Q: The target is a helix-turn-helix transcriptional regulator from Lactobacillus taiwanensis, with this sequence: MSYVEYGKTKDKKEQKQVNVRKAYIINRLPYITQYVNNHYQEELNLALIANKCNISKEYLARFFKKEMELTVETYLNNVRVEHAYQELKKQKKNLTQVAIDNGFSSIRTMNRAFEKL

The starting design is a 74-residue minibinder: DEDDEDDEERKELAKKELEKLKKSFKKEKKKIDPNSKEFKRVEMEAFKKIFKILMDNFDDDEISSMDVDEFLNL

This is the structural model for those sequences.
């Protein structure tokens, strides 16, 4: 059996197109989080991320807050903190280097992100 | 200069406080599974305390010249 017995369709091409559209809609959140996870070291802002997702900044903020119960900015800082934490566990680290390498503008900005966890 | 001596004394006390914190953390973590969420939470709290001591007692230029091992008393 190559497909579901109940409610099955014999037009696999049409079902594939429906599945692609459903995946695109369902995967919007993972696309945003994956983009942040892969680019956290860079200067990111809400506008740049929204542009990459082909949505407005206002829609991104509302959508992300609704789905994640936290802001995009908080999510980004949590990703940066996790990576900074792993760096801090290694020997012979410079705190400024850890902050900058993980996308923070300063040691103090990094500290504020740690405190919010 | 008297202000310089007080400043250096404050920084020396801060370094001793960091060393005490390091020793306390080492004792605490021995009792905890290194792969557990509790271990990570304890480690994160220790880093927060270290950062507060550093930021209360040293300016950004002084902190930027430090290695993590240095303020944990290499």
């Amino acid at each position: 059996m190559s497909y579901v017995e109940y409610g099955k369709t014999k037009d696999k091409k049409e079902q594939k197109q429906v599945n692609v559209r459903k995946a695109y809609i369902i995967n919007r959140l993972p696309y945003i989080t994956q983009y942040v996870n892969n680019h956290y070291q860079e200067e990111l802002n809400l506008a740049l991320i929204a542009n990459k997702c082909n949505i407005s900044k206002e829609y991104l903020a509302r959508f992300f807050k609704k789905e994640m119960e936290l802001t995009v900015e908080t999510y980004l800082n949590n990703v940066r903190v996790e990576h900074a934490y792993q760096e801090l566990k290694k020997q012979k680290k410079n705190l400024t280097q850890v902050a900058i390498d993980n996308g923070f503008s300063s040691i103090r900005t990094m500290n504020r992100a740690f405190e919010k966890l | 200069d008297e202000d310089d001596e007080d400043d250096e004394e404050r920084k020396e006390l801060a370094k001793k406080e960091l060393e005490k914190l390091k020793k306390s953390f080492k004792k605490e973590k021995k009792k905890i599974d290194p792969n557990s969420k509790e271990f990570k939470r304890v480690e994160m709290e220790a880093f927060k305390k270290i950062f507060k001591i550093l930021m209360d007692n040293f300016d950004d230029d002084e902190i930027s010249s430090m290695d993590v091992d240095e303020f944990l008393n290499l």

What is the site like?

A: It is mostly helical. The target's Y85, L88, L95, I107 and F114 offer hydrophobic surface among charged residues such as E82, K89, R108 and E115. Every residue named from 81 upward is the target's, and lower numbers are the binder's. All structures and binding outcomes here are computed predictions, with no measurement behind them.

Q: Each candidate is compared with its parent, the best design so far. What does F47Y+M55V+I63A do to the start?

A: The modelled interaction gets much weaker. In helix 3, I63 rests against L95 and I107, which alanine hardly reaches. In helix 2, Y47 adds F114, while V55 gains a backbone hydrogen bond to R108 but leaves I107. Uncovering that hydrophobic patch may be the cost.

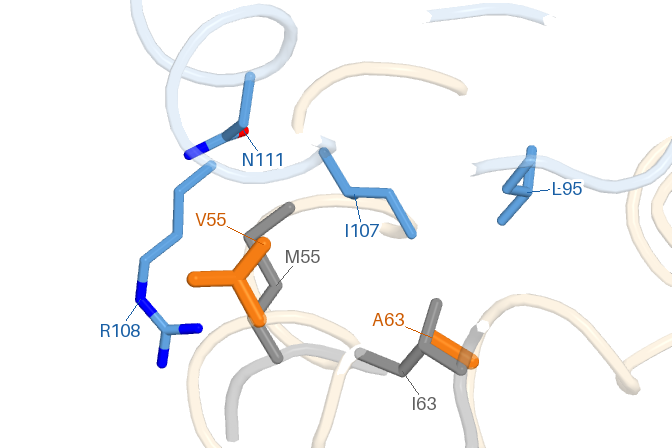
M55V and I63A are shown near L95, I107 and R108, with old side chains gray, new ones orange and target residues blue. In every panel, a dashed line is a polar contact in that particular model; only those that persist from model to model count as bonds in the text.

Q: What about K40M+E43N+F51L, all in helix 2?

A: This candidate is predicted to bind far more weakly. M40 cannot keep lysine's salt bridge to E82, N43 loses the hydrogen bond to Y85 and contact with K89, and the smaller L51 falls short of L88.

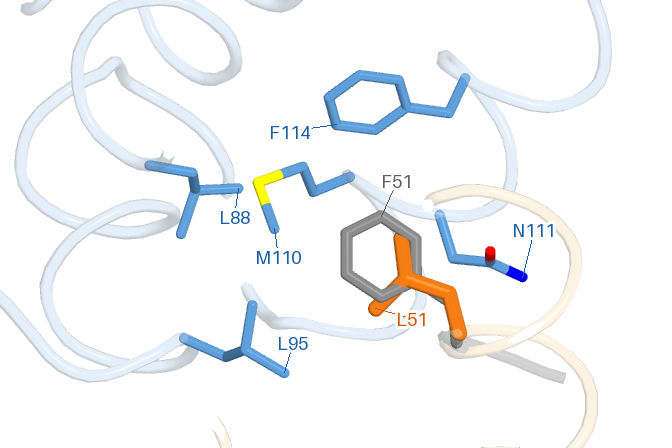
F51L is shown beside the target's L88, L95 and F114.

Q: And M44K+M55L+D69Y+F71M?

A: It is predicted to be very damaging. K44 pairs with E82 but gives up methionine's contact with F114, and Y69 in helix 4 loses a hydrogen bond to the K92 backbone. L55 keeps the same neighbours, and neither residue at 71 makes steady contact.

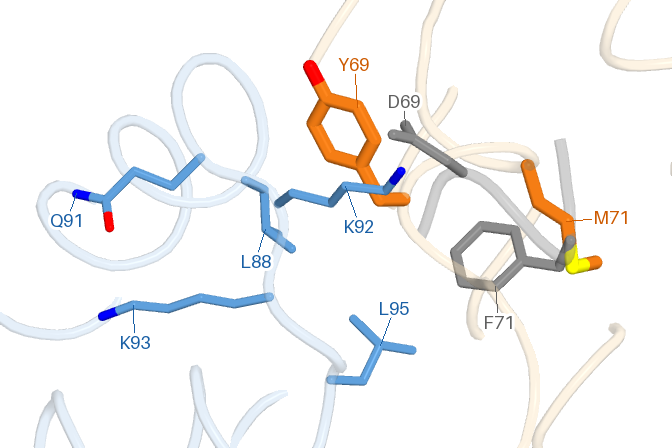
D69Y and F71M appear with the target's Q91, K92 and L95.

Q: How does F47Y+F51L+M55V+D69K fare?

A: The modelled interaction gets stronger, and this becomes the parent. Y47 adds K89 to its contacts with Y85 and L88, and the V55 backbone bonds to R108. Nearby, M44 reaches V81 and K52 forms a salt bridge with E115. These gains apparently outweigh L51 leaving L88 and K69 leaving K92. The first three mutations also occur in weaker candidates, so context matters, perhaps the retention of K40, E43 and I63.

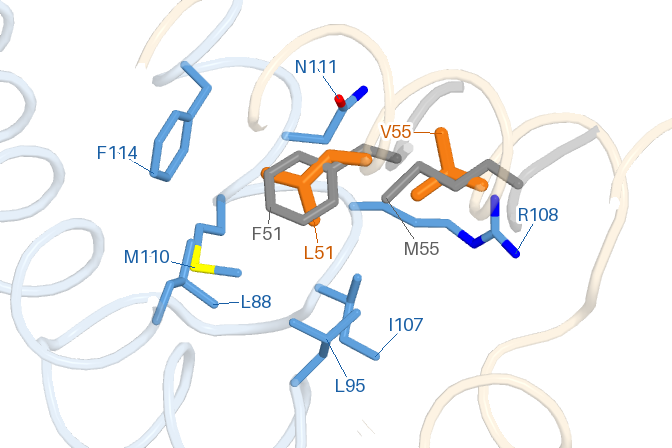
F51L and M55V are drawn with the target's L95, R108, N111 and F114.

Q: On that parent, what comes of Y47F+V55D+N73S?

A: Predicted binding is much weaker. F47 keeps the ring's contacts, and loop position 73 still only grazes Q91. D55 gains a salt bridge to R108 but loses N111, and M44 leaves V81. The new ion pair may not repay stripping water from aspartate.

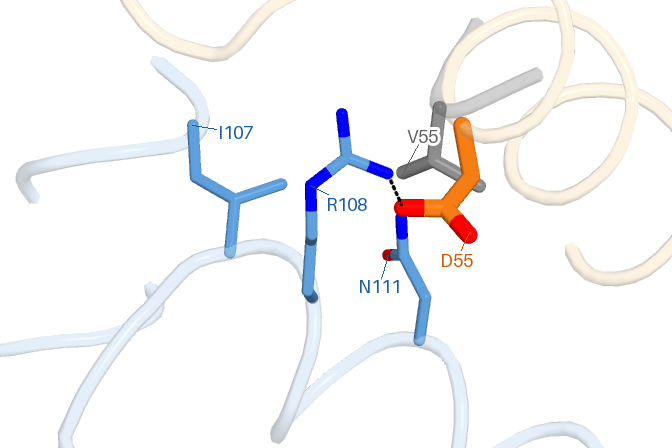
V55D is shown near the target's I107, R108 and N111.

Q: What happens with L51S+K52M+D59Q+N73H?

A: The modelled interaction weakens sharply. Small, polar S51 touches N111 instead of the hydrophobic L95 and F114, and neutral M52 cannot form the E115 salt bridge. Q59 stays peripheral, and a new hydrogen bond from H73 to Q91 does not appear to compensate.

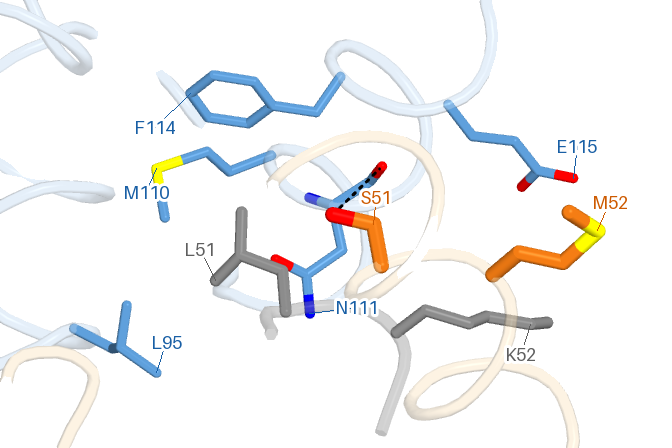
L51S and K52M appear beside the target's L95, F114 and E115.

Q: And V55I+I63V+N73L?

A: These mutations are predicted to be highly damaging. I55 reaches I107 but loses the backbone bond to R108, as does loop residue F58. The shorter V63 lets go of L95, and L73 has no steady partner. Even small size changes seem able to disturb the fit.

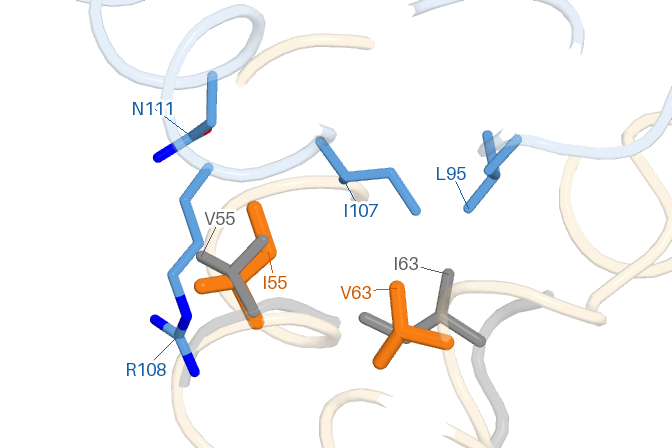
V55I and I63V are shown with the target's L95, I107 and R108.

Q: What does E43V+K48R+D60K do?

A: It is predicted to bind much more weakly. V43 forfeits the Y85 hydrogen bond and K89 salt bridge, while K60 in helix 3 loses the salt bridge to R108. R48 trades L117 for E115. Removing two acids that face basic target residues is a plausible cause.

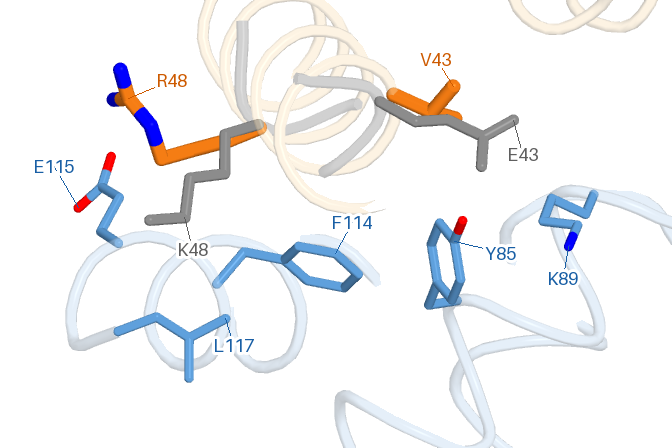
K48R and E43V are drawn near the target's Y85, K89, F114 and E115.

Q: How about K40H+L54I+V55A?

A: The modelled interaction gets weaker. H40 replaces the E82 salt bridge with a hydrogen bond, and position 54 remains at the fringe of L95. A55 keeps its backbone bond but loses valine's packing against R108 and N111, and K52 parts from E115.

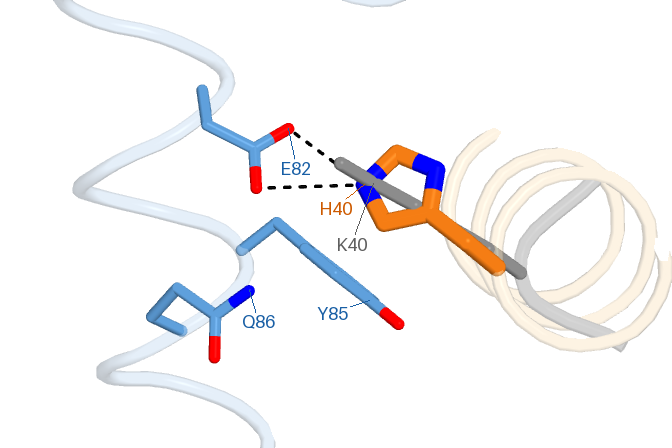
K40H appears next to the target's E82 and Y85.

Q: And K29A+K40H+S64N?

A: This candidate is predicted to bind more tightly and becomes the parent. In helix 3, S64 hydrogen-bonds to T96; the longer asparagine amide also bonds to the T96 backbone and lies against N94. D60 gains I107, and F71 gains L95. H40 again bonds to E82, while position 29 in helix 1 makes no steady contact. N64 is a likely contributor, though no candidate isolates it.

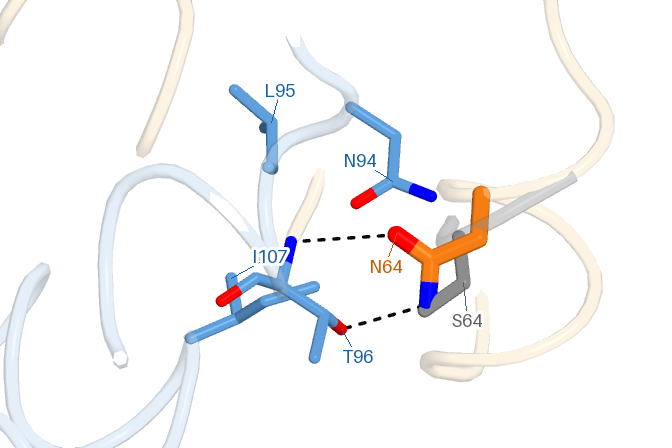
S64N is shown with the target's N94, L95 and T96.

Q: From there, what does F58Q+F71I+L72S give?

A: Much weaker predicted binding. Q58 loses the backbone bond to R108. In helix 4, I71 still meets L95, but S72 exchanges leucine's packing against L88 and Q91 for a hydrogen bond to the L88 backbone, probably a poor substitute for nonpolar coverage.

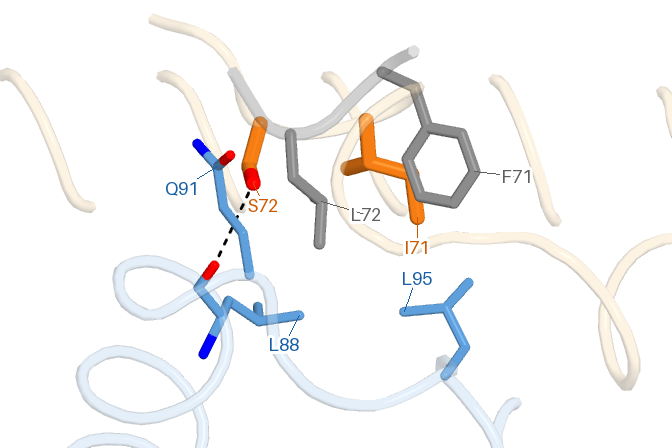
L72S and F71I appear near the target's L88, Q91 and L95.

Q: What about E43D+V55A+N64D?

A: It is predicted to be damaging. D43 keeps glutamate's polar bonds but packs less against K89, and D64 adds a bond to the L95 backbone. A55 again gives up packing with R108 and N111, a shared loss that may explain both alanine candidates at this position.

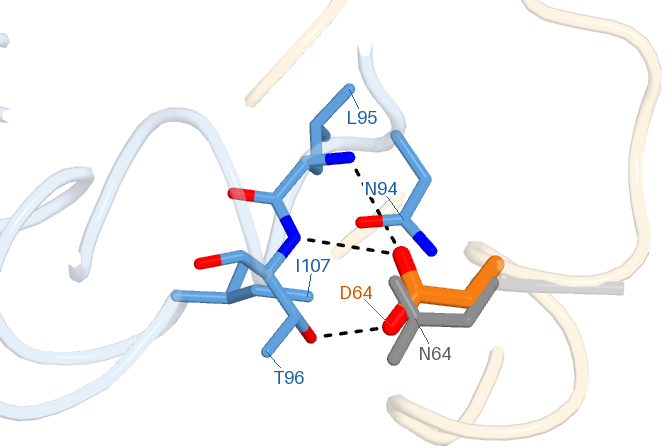
N64D is drawn beside the target's N94, L95 and T96.

Q: How does K11R+K48A+I63A+N73Y compare?

A: The modelled interaction is weaker. A48 retains F114 but not E115, and A63 largely abandons L95 and I107, again suggesting that this patch needs bulk. Neither R11 nor Y73 steadily touches the target.

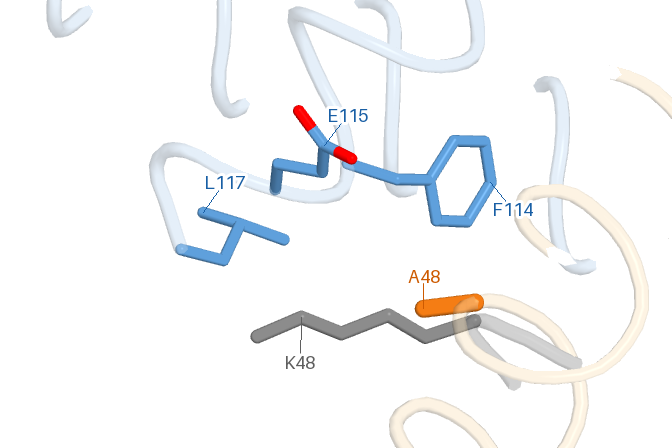
K48A is shown near the target's F114, E115 and L117.

Q: And V55Q+F58Q+D59S+N64S?

A: Predicted binding falls steeply. Positions 55 and 58 both lose their backbone bonds to R108, although Q55 bonds to N111. S59 drops a marginal contact, and S64 loses asparagine's hold on N94 and T96, so neighbouring anchors loosen together.

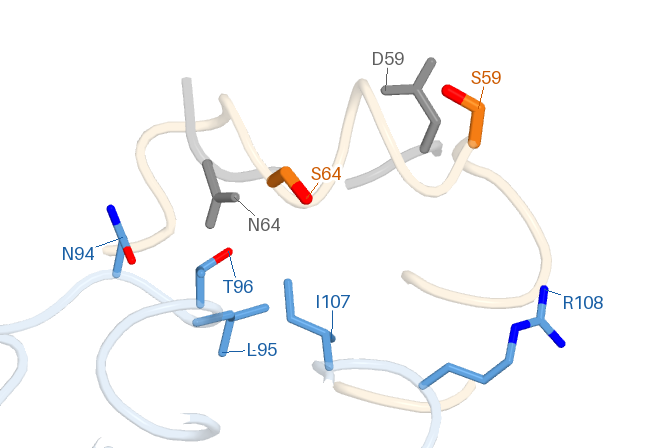
N64S and D59S appear with the target's N94, T96 and R108.

Q: What is the effect of M44R+D59R+N73D?

A: It is predicted to be tolerated, with essentially no change, so the parent stays. R44 gives up V81 and F114 for a salt bridge to E82, while still lying against Y85 and L117. D73 bonds to Q91, and position 59 only brushes R108, as before. Gains and losses may cancel.

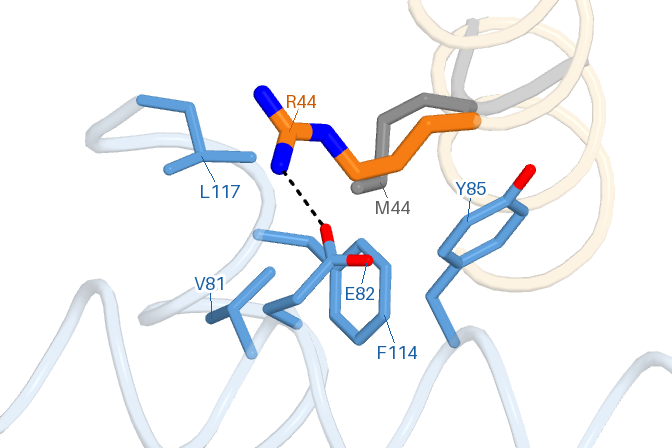
M44R is drawn among the target's V81, E82, Y85 and F114.

Q: What about Y47F+L54M+D60E+F71L?

A: The candidate is predicted to bind more weakly. E60 keeps the charge, but its longer side chain bonds to T96 and leaves R108 and I107, so reach may matter here. F47 trades K89 for F114, and M54 gains L95 as L71 loses it.

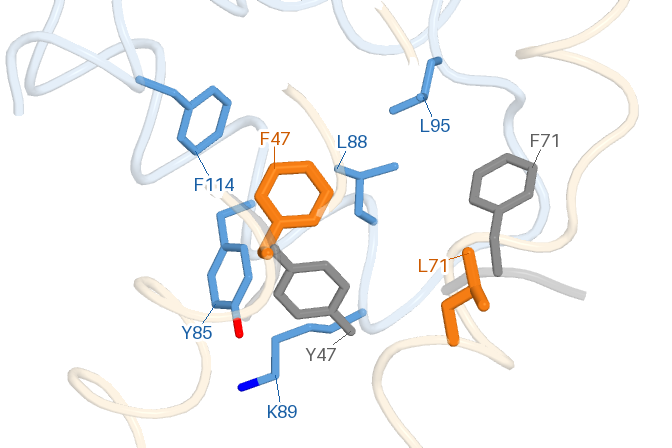
Y47F and F71L are shown with the target's Y85, K89, L95 and F114.

Q: And E43Y+L51F+K52Y?

A: The modelled interaction gets far weaker. F51 adds L88, L95 and N111 to leucine's contacts with M110 and F114, but the tyrosines remove the salt bridges to K89 and E115. Extra aromatic surface does not seem to replace those charge pairs.

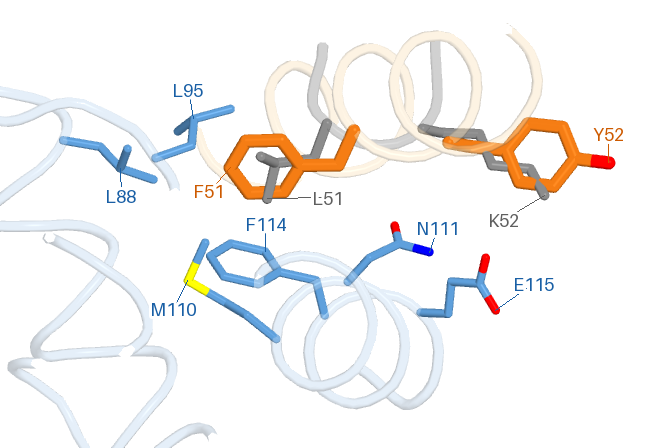
L51F and K52Y appear beside the target's M110, F114 and E115.

Q: How does A29K+V55D+N73S turn out?

A: It is predicted to be damaging. Contacts at 29 and 73 remain negligible. D55 pairs with R108 but loses valine's packing and sits near the like-charged E115, whose salt bridge with K52 disappears. Repulsion may add to the cost of replacing valine.

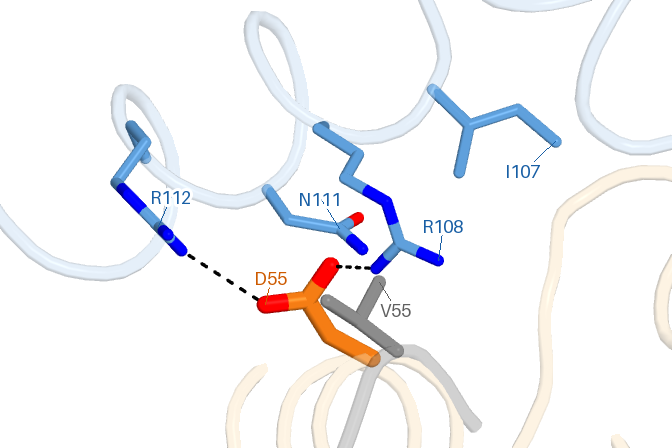
V55D is drawn with the target's R108, N111 and R112.

Q: What does E43D+D59Y+N64H+L72K do?

A: Predicted binding weakens. H64 keeps a hydrogen bond to T96 but loses its backbone and N94, while K72 loses L88 and the backbone bond to Q91. D43 preserves its polar bonds and Y59 stays marginal, so 64 and 72 are the likelier causes.

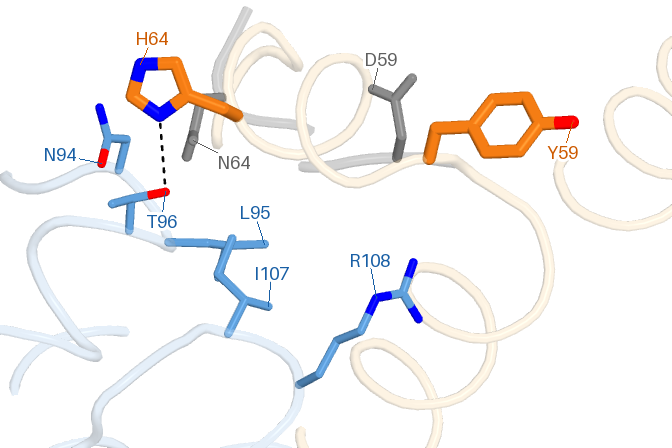
N64H and D59Y are shown near the target's N94, T96 and R108.

Q: Which design is best overall?

A: The one carrying K29A+K40H+F47Y+F51L+M55V+S64N+D69K, which has a confidently modelled interface and is predicted to bind much more tightly than the start: DEDDEDDEERKELAKKELEKLKKSFKKEAKKIDPNSKEFHRVEMEAYKKILKILVDNFDDDEINSMDVKEFLNL

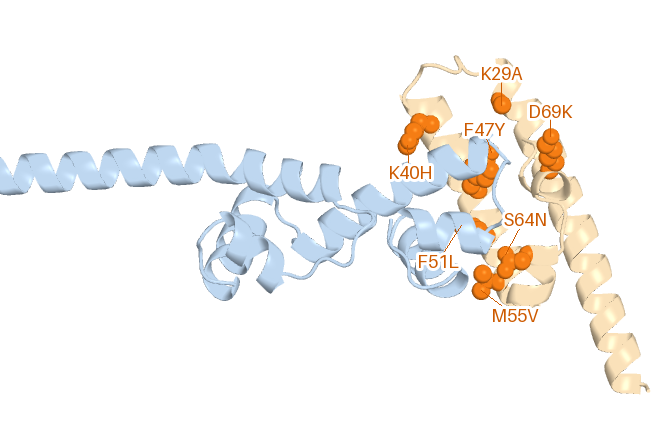
The whole final complex is shown with the target pale blue, the binder pale orange and side chains that differ from the start as orange spheres.

Q: What does this target want from a binder?

A: The predictions favor a hydrophobic face bordered by matched polar groups, though mutations come in sets and individual preferences are inferred. On helix 2, M44, Y47 and L51 cover the surface around Y85, L88 and F114, and a compact valine at 55 fits against R108 and N111. Bulky nonpolar I63, F71 and L72 extend the coverage over I107, L95 and L88.

Around that face, they favor acids at 43 and 60 for K89 and R108, a base at 52 for E115, and hydrogen-bonding side chains at 40 and 64 for E82 and T96, with backbone bonds from 55 and 58 to R108. They disfavor shrinking 63, putting small polar residues at 51 or 72, replacing valine at 55 with alanine, an acid or something larger, and trading the salt bridges at 43, 52 and 60 for other contacts.